Scientist: The target is hemerythrin from Comamonadaceae: MKLAAPLVTWQNSYALGLEEIDEQHKMLFDIMNRIWEGIVRNADATTIGSALEDLERYTVLHFTEEETFMRSIRYPNFDAHVALHRRFVQRVAEEKAKAQSGERISLELLHFLRDWLVNHILVEDKRYVTQFQTEKHHTSLLGRFFARLGKKTA

The starting minibinder is: MSDEEFLEALKREMEENPEFGEENIETIEYIMSRYEEMGDDMTPFQRALYEVLKELYEAYKNR

Modelled complex:
Amino acid sequence: MKLAAPLVTWQNSYALGLEEIDEQHKMLFDIMNRIWEGIVRNADATTIGSALEDLERYTVLHFTEEETFMRSIRYPNFDAHVALHRRFVQRVAEEKAKAQSGERISLELLHFLRDWLVNHILVEDKRYVTQFQTEKHHTSLLGRFFARLGKKTA
Amino acid sequence: MSDEEFLEALKREMEENPEFGEENIETIEYIMSRYEEMGDDMTPFQRALYEVLKELYEAYKNR
């Protein structure tokens, strides 16, 4: 069985330097690649809908972790960044609902979601990391604590 | 570091730094609100962290 060319491949330029967040971004790419492969292989709507549900759940988990980090460092553009997160989650939820109703998910949608995520990492996420690195002596005690100890795994 | 070791380190910081709650209460409220919204979707670690933060929030509220 031959895998289709992936929708997205991790590149070093995507790394923020926050180990847990970088691993979560890689997981998001893996989930998107699974959806892409399913569509290329003409998987049924139930299979695609389940994969979109996985994307939605992991996106919420990932964005929640980013938001807690941004809040803990008192990121000035926090509200604007959260608004971008909310719009993405809403769009994934809408596409999940379409798939669950039997509607086909287009490859064009997957390209849009990939482009959105890559641009979000390279522009918006890099911005909050740059702010943290520039002003970390002004970061709250909780922010410094999470930055040092914030891994979820052993 | 295990999840338990992380949570114990957090509790110890809370106990050793009297200003921790006051400096961080807005962040704590935000995190608690987001985890409450996740509900059953919280990982076991998130749920454990939520309980720790809830204790701190209640102590701060009753000051």
């Amino acid at each position: 069985m031959k895998l289709a060319a992936p929708l997205v491949t991790w590149q070093n330029s995507y790394a923020l330097g926050l180990e847990e967040i970088d691993e979560q971004h890689k997981m998001l790419f893996d989930i998107m690649n699974r959806i892409w492969e399913g569509i290329v292989r003409n998987a049924d709507a139930t299979t695609i809908g389940s994969a979109l549900e996985d994307l939605e759940r992991y996106t919420v988990l990932h964005f929640t972790e980013e938001e807690t980090f941004m809040r803990s460092i008192r990121y000035p553009n926090f509200d604007a960044h959260v608004a971008l997160h909310r719009r993405f989650v809403q769009r994934v939820a809408e596409e999940k609902a379409k798939a669950q109703s039997g509607e086909r998910i287009s490859l064009e949608l997957l390209h849009f979601l990939r482009d959105w995520l890559v641009n979000h990492i390279l522009v918006e996420d890099k911005r909050y990391v740059t702010q943290f690195q520039t002003e970390k002596h002004h970061t709250s005690l909780l922010g410094r604590f999470f930055a040092r100890l914030g891994k979820k795994t052993a | 570091m295990s999840d338990e070791e992380f949570l114990e380190a957090l509790k110890r910081e809370m106990e050793e730094n009297p200003e921790f709650g006051e400096e961080n209460i807005e962040t704590i409220e935000y995190i608690m609100s987001r985890y409450e919204e996740m509900g059953d979707d919280m990982t076991p670690f998130q749920r454990a962290l939520y309980e720790v933060l809830k204790e701190l929030y209640e102590a701060y509220k009753n000051r």

Colleague: Every structure and outcome here is a computed prediction, with nothing measured in a lab.

Scientist: The first step gives the binder isoleucine in place of Phe6, which touches target Phe145, Phe146 and Leu149, and asparagine in place of Asp41, which salt-bridges target Arg57. Tell me if that compromises binding.

Colleague: No, predicted binding is about the same, so the starting design remains the baseline. The Phe146 contact and salt bridge disappear, as does binder Ala9's contact with target Phe145. Asn41 still touches Arg57, and the charge pairing seems dispensable.

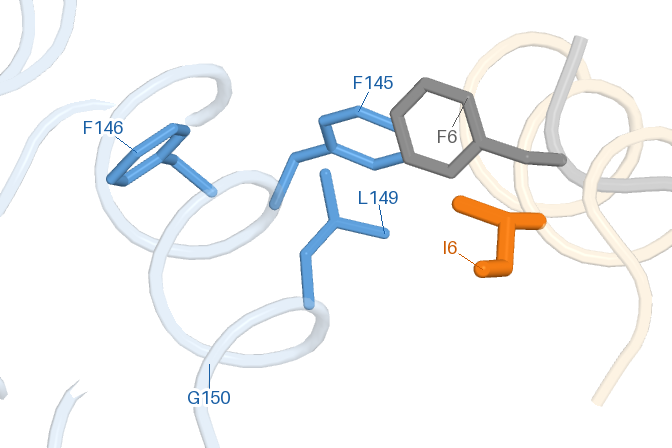
Isoleucine (orange) in place of binder Phe6 (gray), with target Phe145, Phe146 and Leu149 (blue). Dashes in these pictures mark polar contacts in a single prediction; the description keeps to bonds found in a majority of the models.

Scientist: Next come isoleucine in place of Phe20, which touches target Leu141, and valine in place of Arg34, which hydrogen-bonds to target Thr64 and salt-bridges Glu67. Do they gain affinity?

Colleague: No, they reduce predicted affinity. No reliable binding arrangement emerges, possibly because valine cannot make arginine's polar bonds, though either mutation could be responsible.

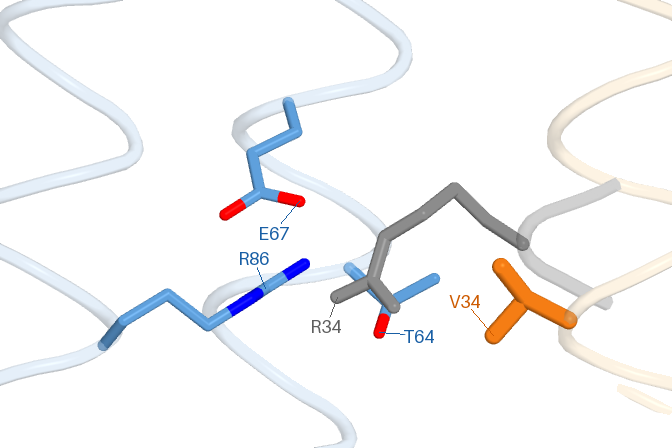
Valine in place of binder Arg34, with target Thr64, Glu67 and Arg86.

Scientist: Should we adopt leucine in place of Phe6 and isoleucine in place of Asp41, revisiting the target's Phe145 patch and Arg57?

Colleague: Optional; modelled binding seems unaffected, and the baseline stays. Leu6 retains only target Leu149, Ile41 touches Arg57 without a salt bridge, and binder Ala9 again loses Phe145. Both mutated positions appear tolerant.

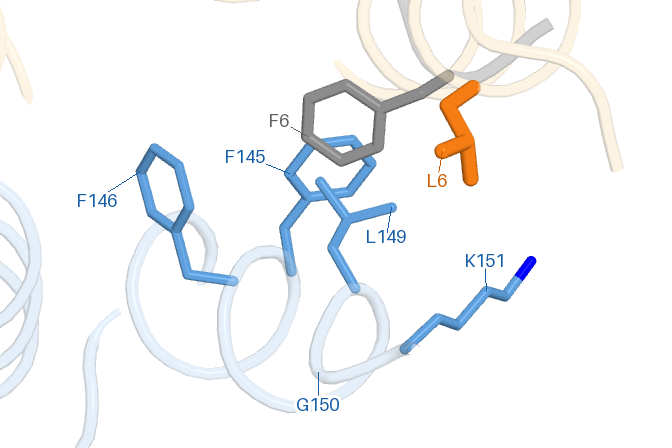
Leucine in place of binder Phe6, with target Phe145, Phe146 and Leu149.

Scientist: How does binding shift with leucine in place of Ala9, which touches target Phe145, and phenylalanine in place of Thr27, which sits against target Arg71, Ser72 and Leu142?

Colleague: It shifts downward in the prediction, and the binder's placement becomes uncertain. A ring may be too bulky for Thr27's site, but this step doesn't isolate that.

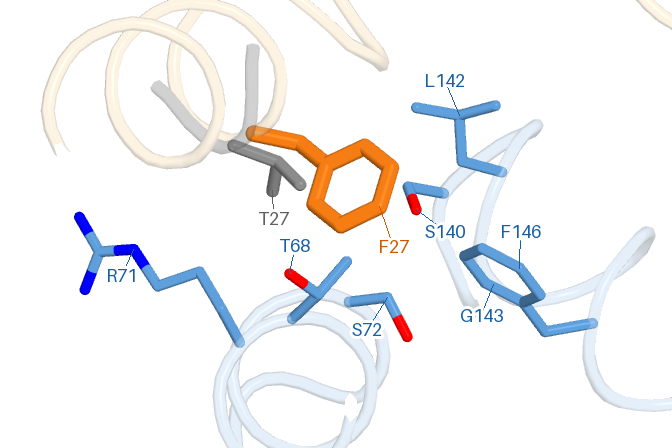
Phenylalanine in place of binder Thr27, with target Arg71, Ser72 and Leu142.

Scientist: Take tryptophan in place of Asp3, which grazes target Lys151 and Thr153, and leucine in place of Asn24, which touches target Leu142. Tell me if binding suffers.

Colleague: Yes, predicted binding is compromised. Without a dependable complex the cause is unclear, though these positions may prefer polar side chains.

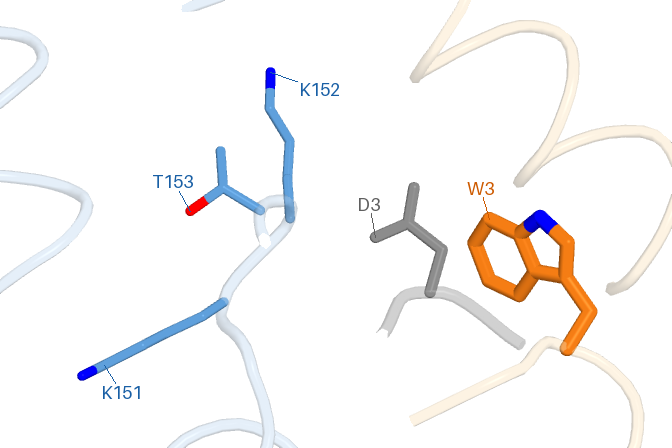
Tryptophan in place of binder Asp3, overlaid on the earlier design's pose, with target Lys151, Lys152 and Thr153.

Scientist: Is there an affinity gain from tyrosine in place of Gly21, which has no consistent target contact, and leucine in place of Met38, which touches target Leu61 and Thr64?

Colleague: Yes, computed affinity improves, and both second-helix mutations enter the baseline. Leu38 meets target Val60 and Thr64, while Tyr21 finds no lasting partner. Binder Phe6 and Tyr30 lose packing against target Phe146 and Glu67, respectively. Leucine may fit more snugly, or replacing flexible glycine may steady the helix.

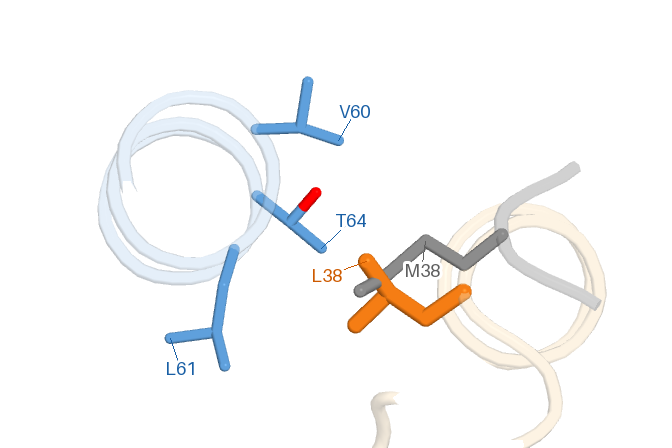
Leucine in place of binder Met38, with target Val60, Leu61 and Thr64.

Scientist: Should we take forward isoleucine in place of Phe20, now against target Leu142, and methionine in place of Tyr30, against target Thr68, Arg71 and Phe78?

Colleague: No; they seem to undermine predicted binding severely, leaving no trustworthy arrangement. Losing aromatic packing could explain it, though I can't say which ring matters more.

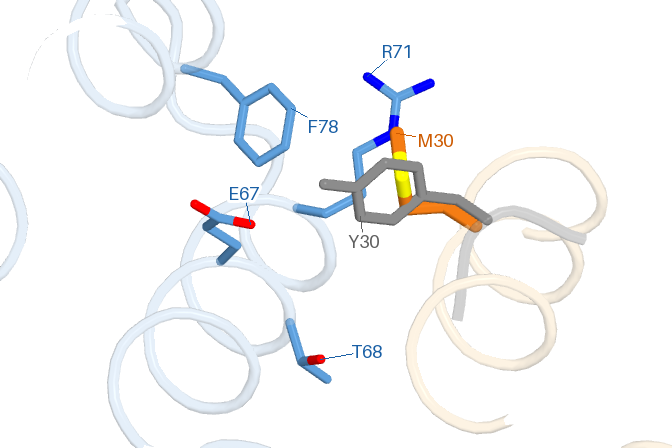
Methionine in place of binder Tyr30, with target Glu67, Thr68, Arg71 and Phe78.

Scientist: Does binding shift with glutamate in place of Ala9, currently without a stable contact, and glutamate in place of Gln46, which hydrogen-bonds to target Glu65?

Colleague: Modelled binding shifts sharply downward, and the docking is unresolved. Glu46 would swap a hydrogen-bond donor for a negative charge beside Glu65, so repulsion is plausible, although Glu9 may contribute.

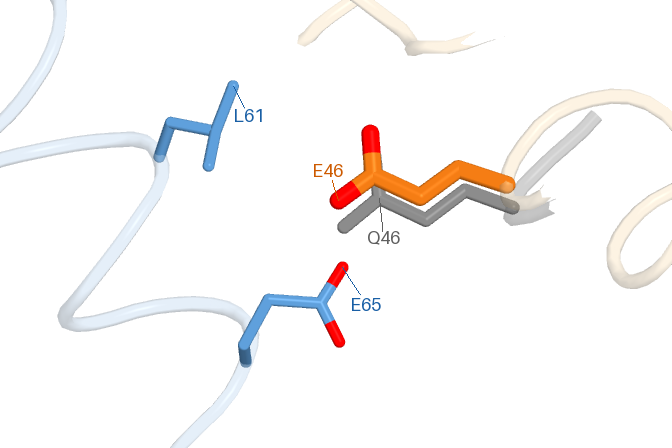
Glutamate in place of binder Gln46, with target Leu61 and Glu65.

Scientist: Consider aspartate in place of Glu23, which has a backbone hydrogen bond with target Arg74, and phenylalanine in place of Leu38, against target Val60 and Thr64. Tell me if they compromise binding.

Colleague: Yes, binding is expected to weaken, with no clear placement. Position 38 accommodates methionine and leucine, so a rigid ring may crowd it, but the shorter Asp23 could also matter.

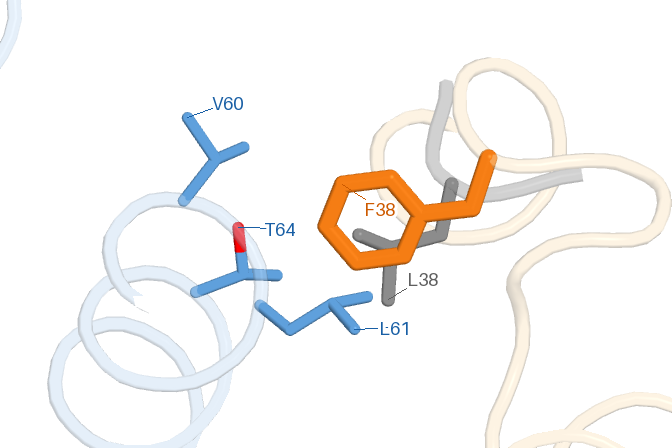
Phenylalanine in place of binder Leu38, with target Val60, Leu61 and Thr64.

Scientist: Is asparagine in place of Gln46, the third helix's hydrogen-bond partner for target Glu65, a gain-of-affinity mutation?

Colleague: Yes, predicted affinity improves, and Asn46 joins the baseline. It also bonds to Glu65, so the contacts don't explain the gain. Perhaps the shorter amide is easier to hold in position.

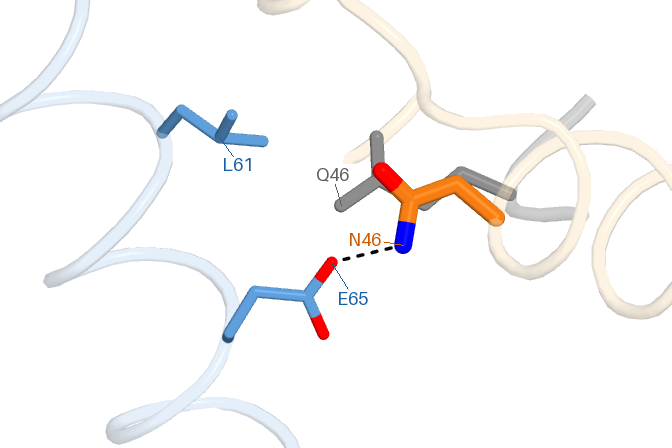
Asparagine in place of binder Gln46, with target Leu61 and Glu65.

Scientist: Should valine in place of Thr43, a loop residue touching target Leu61, go into affinity maturation?

Colleague: No; it seems to undermine computed binding badly, and the complex becomes uncertain. Valine has nearly threonine's shape, which suggests the hydroxyl matters, perhaps for organizing the loop.

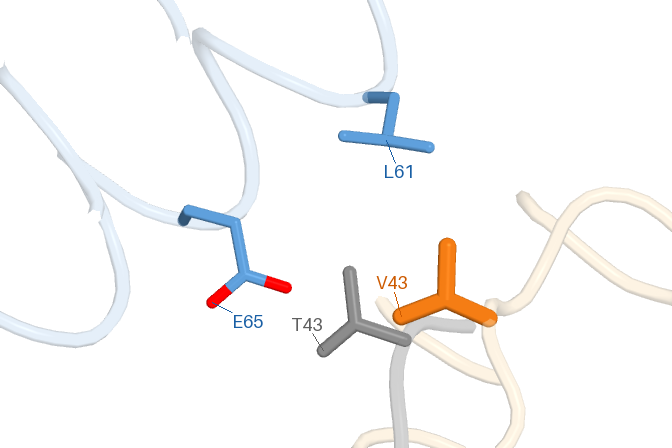
Valine in place of binder Thr43, with target Leu61 and Glu65.

Scientist: How does binding shift with isoleucine in place of Ala9, currently touching target Phe145, and serine in place of Thr43, beside target Leu61?

Colleague: Steeply downward, as modelled. Ile9 keeps Phe145, but Ser43 loses Leu61. Binder Tyr30 gains a hydrogen bond to target Glu67, while binder Arg34 loses contact with target Thr68. Threonine's methyl may matter alongside its hydroxyl, though Ile9 could share the blame.

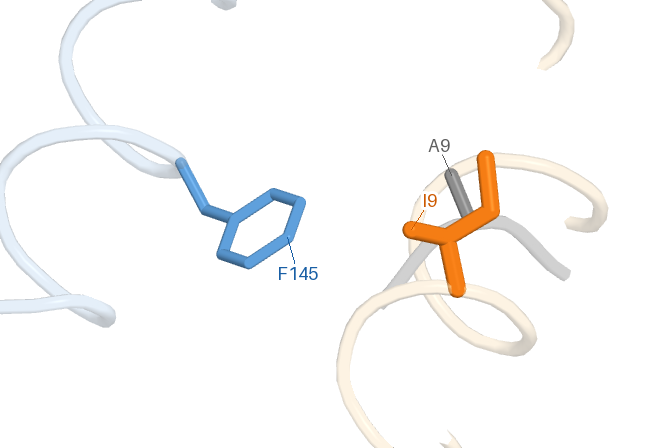
Isoleucine in place of binder Ala9, with target Phe145.

Scientist: This step puts isoleucine in place of Phe6, against target Phe145, and aspartate in place of Asn24, which only brushes target Ser140 and Leu142. Tell me if it compromises binding.

Colleague: It doesn't; it strengthens predicted binding and becomes the baseline. Ile6 keeps Phe145. Asp24 hydrogen-bonds to Ser140 and the backbone of Leu142, and rests against that leucine. Binder Leu10 and Met14 gain target Leu142 and Leu141, while binder Glu13, Phe20 and Tyr30 lose target Phe145, Leu142 and Thr68, respectively. Ile6 appeared in a neutral step earlier, so Asp24's bond-accepting carboxylate is the likelier cause, though it isn't isolated.

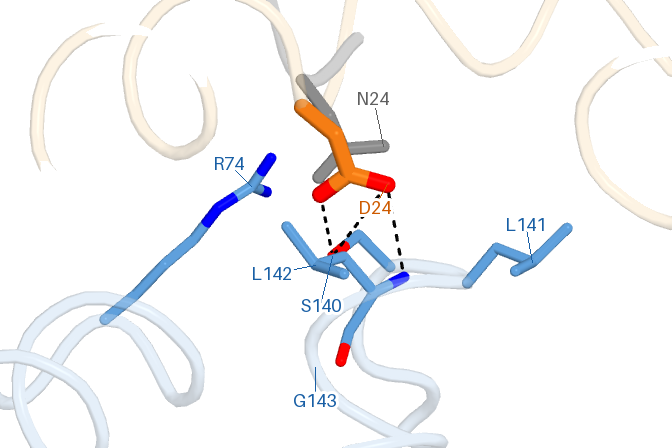
Aspartate in place of binder Asn24, with target Ser140, Leu141 and Leu142.

Scientist: Binder Tyr30 now hydrogen-bonds to target Glu67 and touches Arg71 and Phe78, while binder Arg34 bonds to target Thr64 and Glu67. Do methionine in place of Tyr30 and isoleucine in place of Arg34 raise affinity?

Colleague: No, they greatly reduce predicted affinity, with no convincing complex. Neither replacement can supply those polar bonds, which probably leaves Glu67 without its partners.

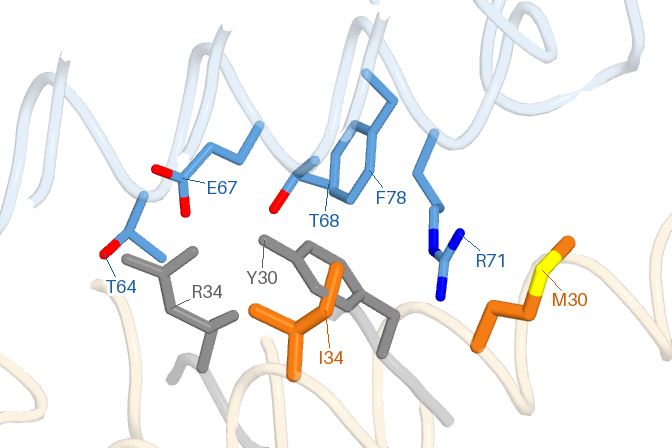
Methionine and isoleucine in place of binder Tyr30 and Arg34, with target Thr64, Glu67, Arg71 and Phe78.

Scientist: Should isoleucine in place of Arg34 go forward alone, at that same site by target Thr64 and Glu67?

Colleague: No; even alone it seems to undermine modelled binding severely, and the binder has no settled position. That suggests arginine's hydrogen bond and salt bridge anchor the interface, consistent with the valine step.

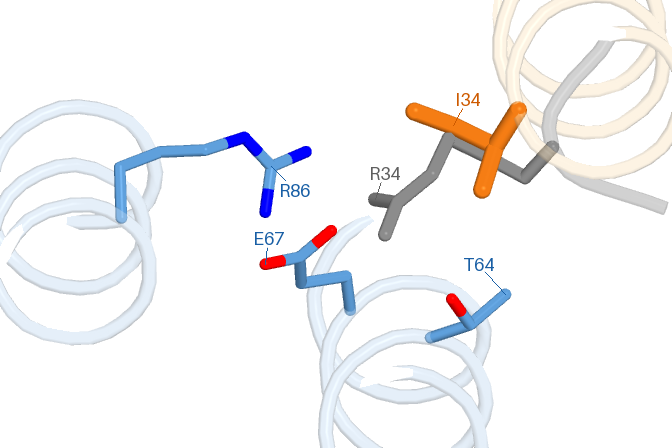
Isoleucine in place of binder Arg34, with target Thr64, Glu67 and Arg86.

Scientist: Could you tell me how binding shifts with leucine in place of Thr27, against target Arg71, Ser72 and Leu142, and serine in place of Thr43, against target Leu61?

Colleague: It shifts far downward in the prediction, and no contacts can be assigned reliably. Crowding at 27 or lost packing at 43 would each fit the earlier steps.

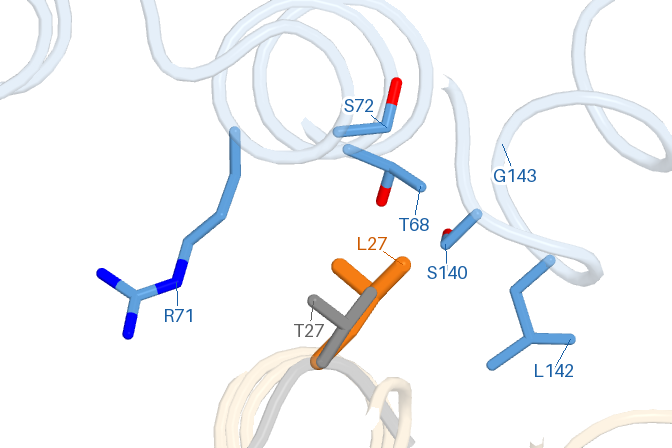
Leucine in place of binder Thr27, with target Arg71, Ser72 and Leu142.

Scientist: Which design comes out best overall?

Colleague: The one carrying Ile6, Tyr21, Asp24, Leu38 and Asn46, predicted to bind far better than the start: MSDEEILEALKREMEENPEFYEEDIETIEYIMSRYEELGDDMTPFNRALYEVLKELYEAYKNR

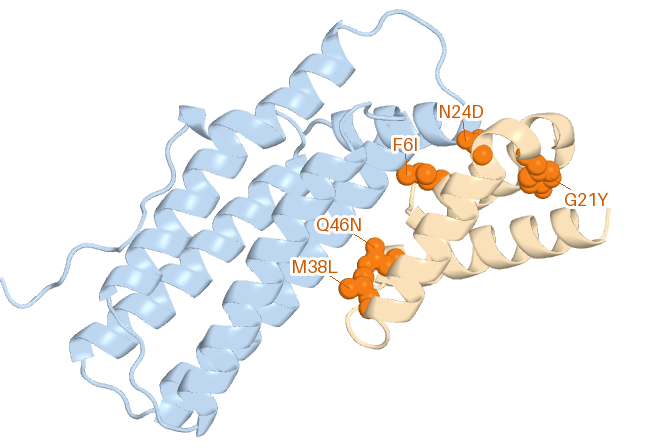
The final complex, with the target pale blue, the binder pale orange and the mutated side chains as orange spheres.

Scientist: So what does this target want from a binder?

Colleague: The predictions favor a second helix with Arg34 bonding to target Thr64 and Glu67, and Tyr30 meeting target Glu67, Arg71 and Phe78. Beyond that helix, they favor Thr43 against target Leu61 and a short neutral amide at 46 for target Glu65. Single mutations support the choices at 34, 43 and 46.

Less certainly, paired mutations point to the ring at 30, a compact residue at 27, an aliphatic one at 38, and aspartate at 24 by target Ser140. Hydrophobic binder residues, including Ile6, Leu10, Phe20, Ile31 and Leu49, cover target Leu141, Leu142, Phe145 and Phe146, and positions 6 and 41 allow some variation.

The predictions disfavor branched hydrophobic residues at 34 and valine at 43, and probably also serine at 43, bulk at 27, a negative charge at 46 and losing the rings at 20 and 30.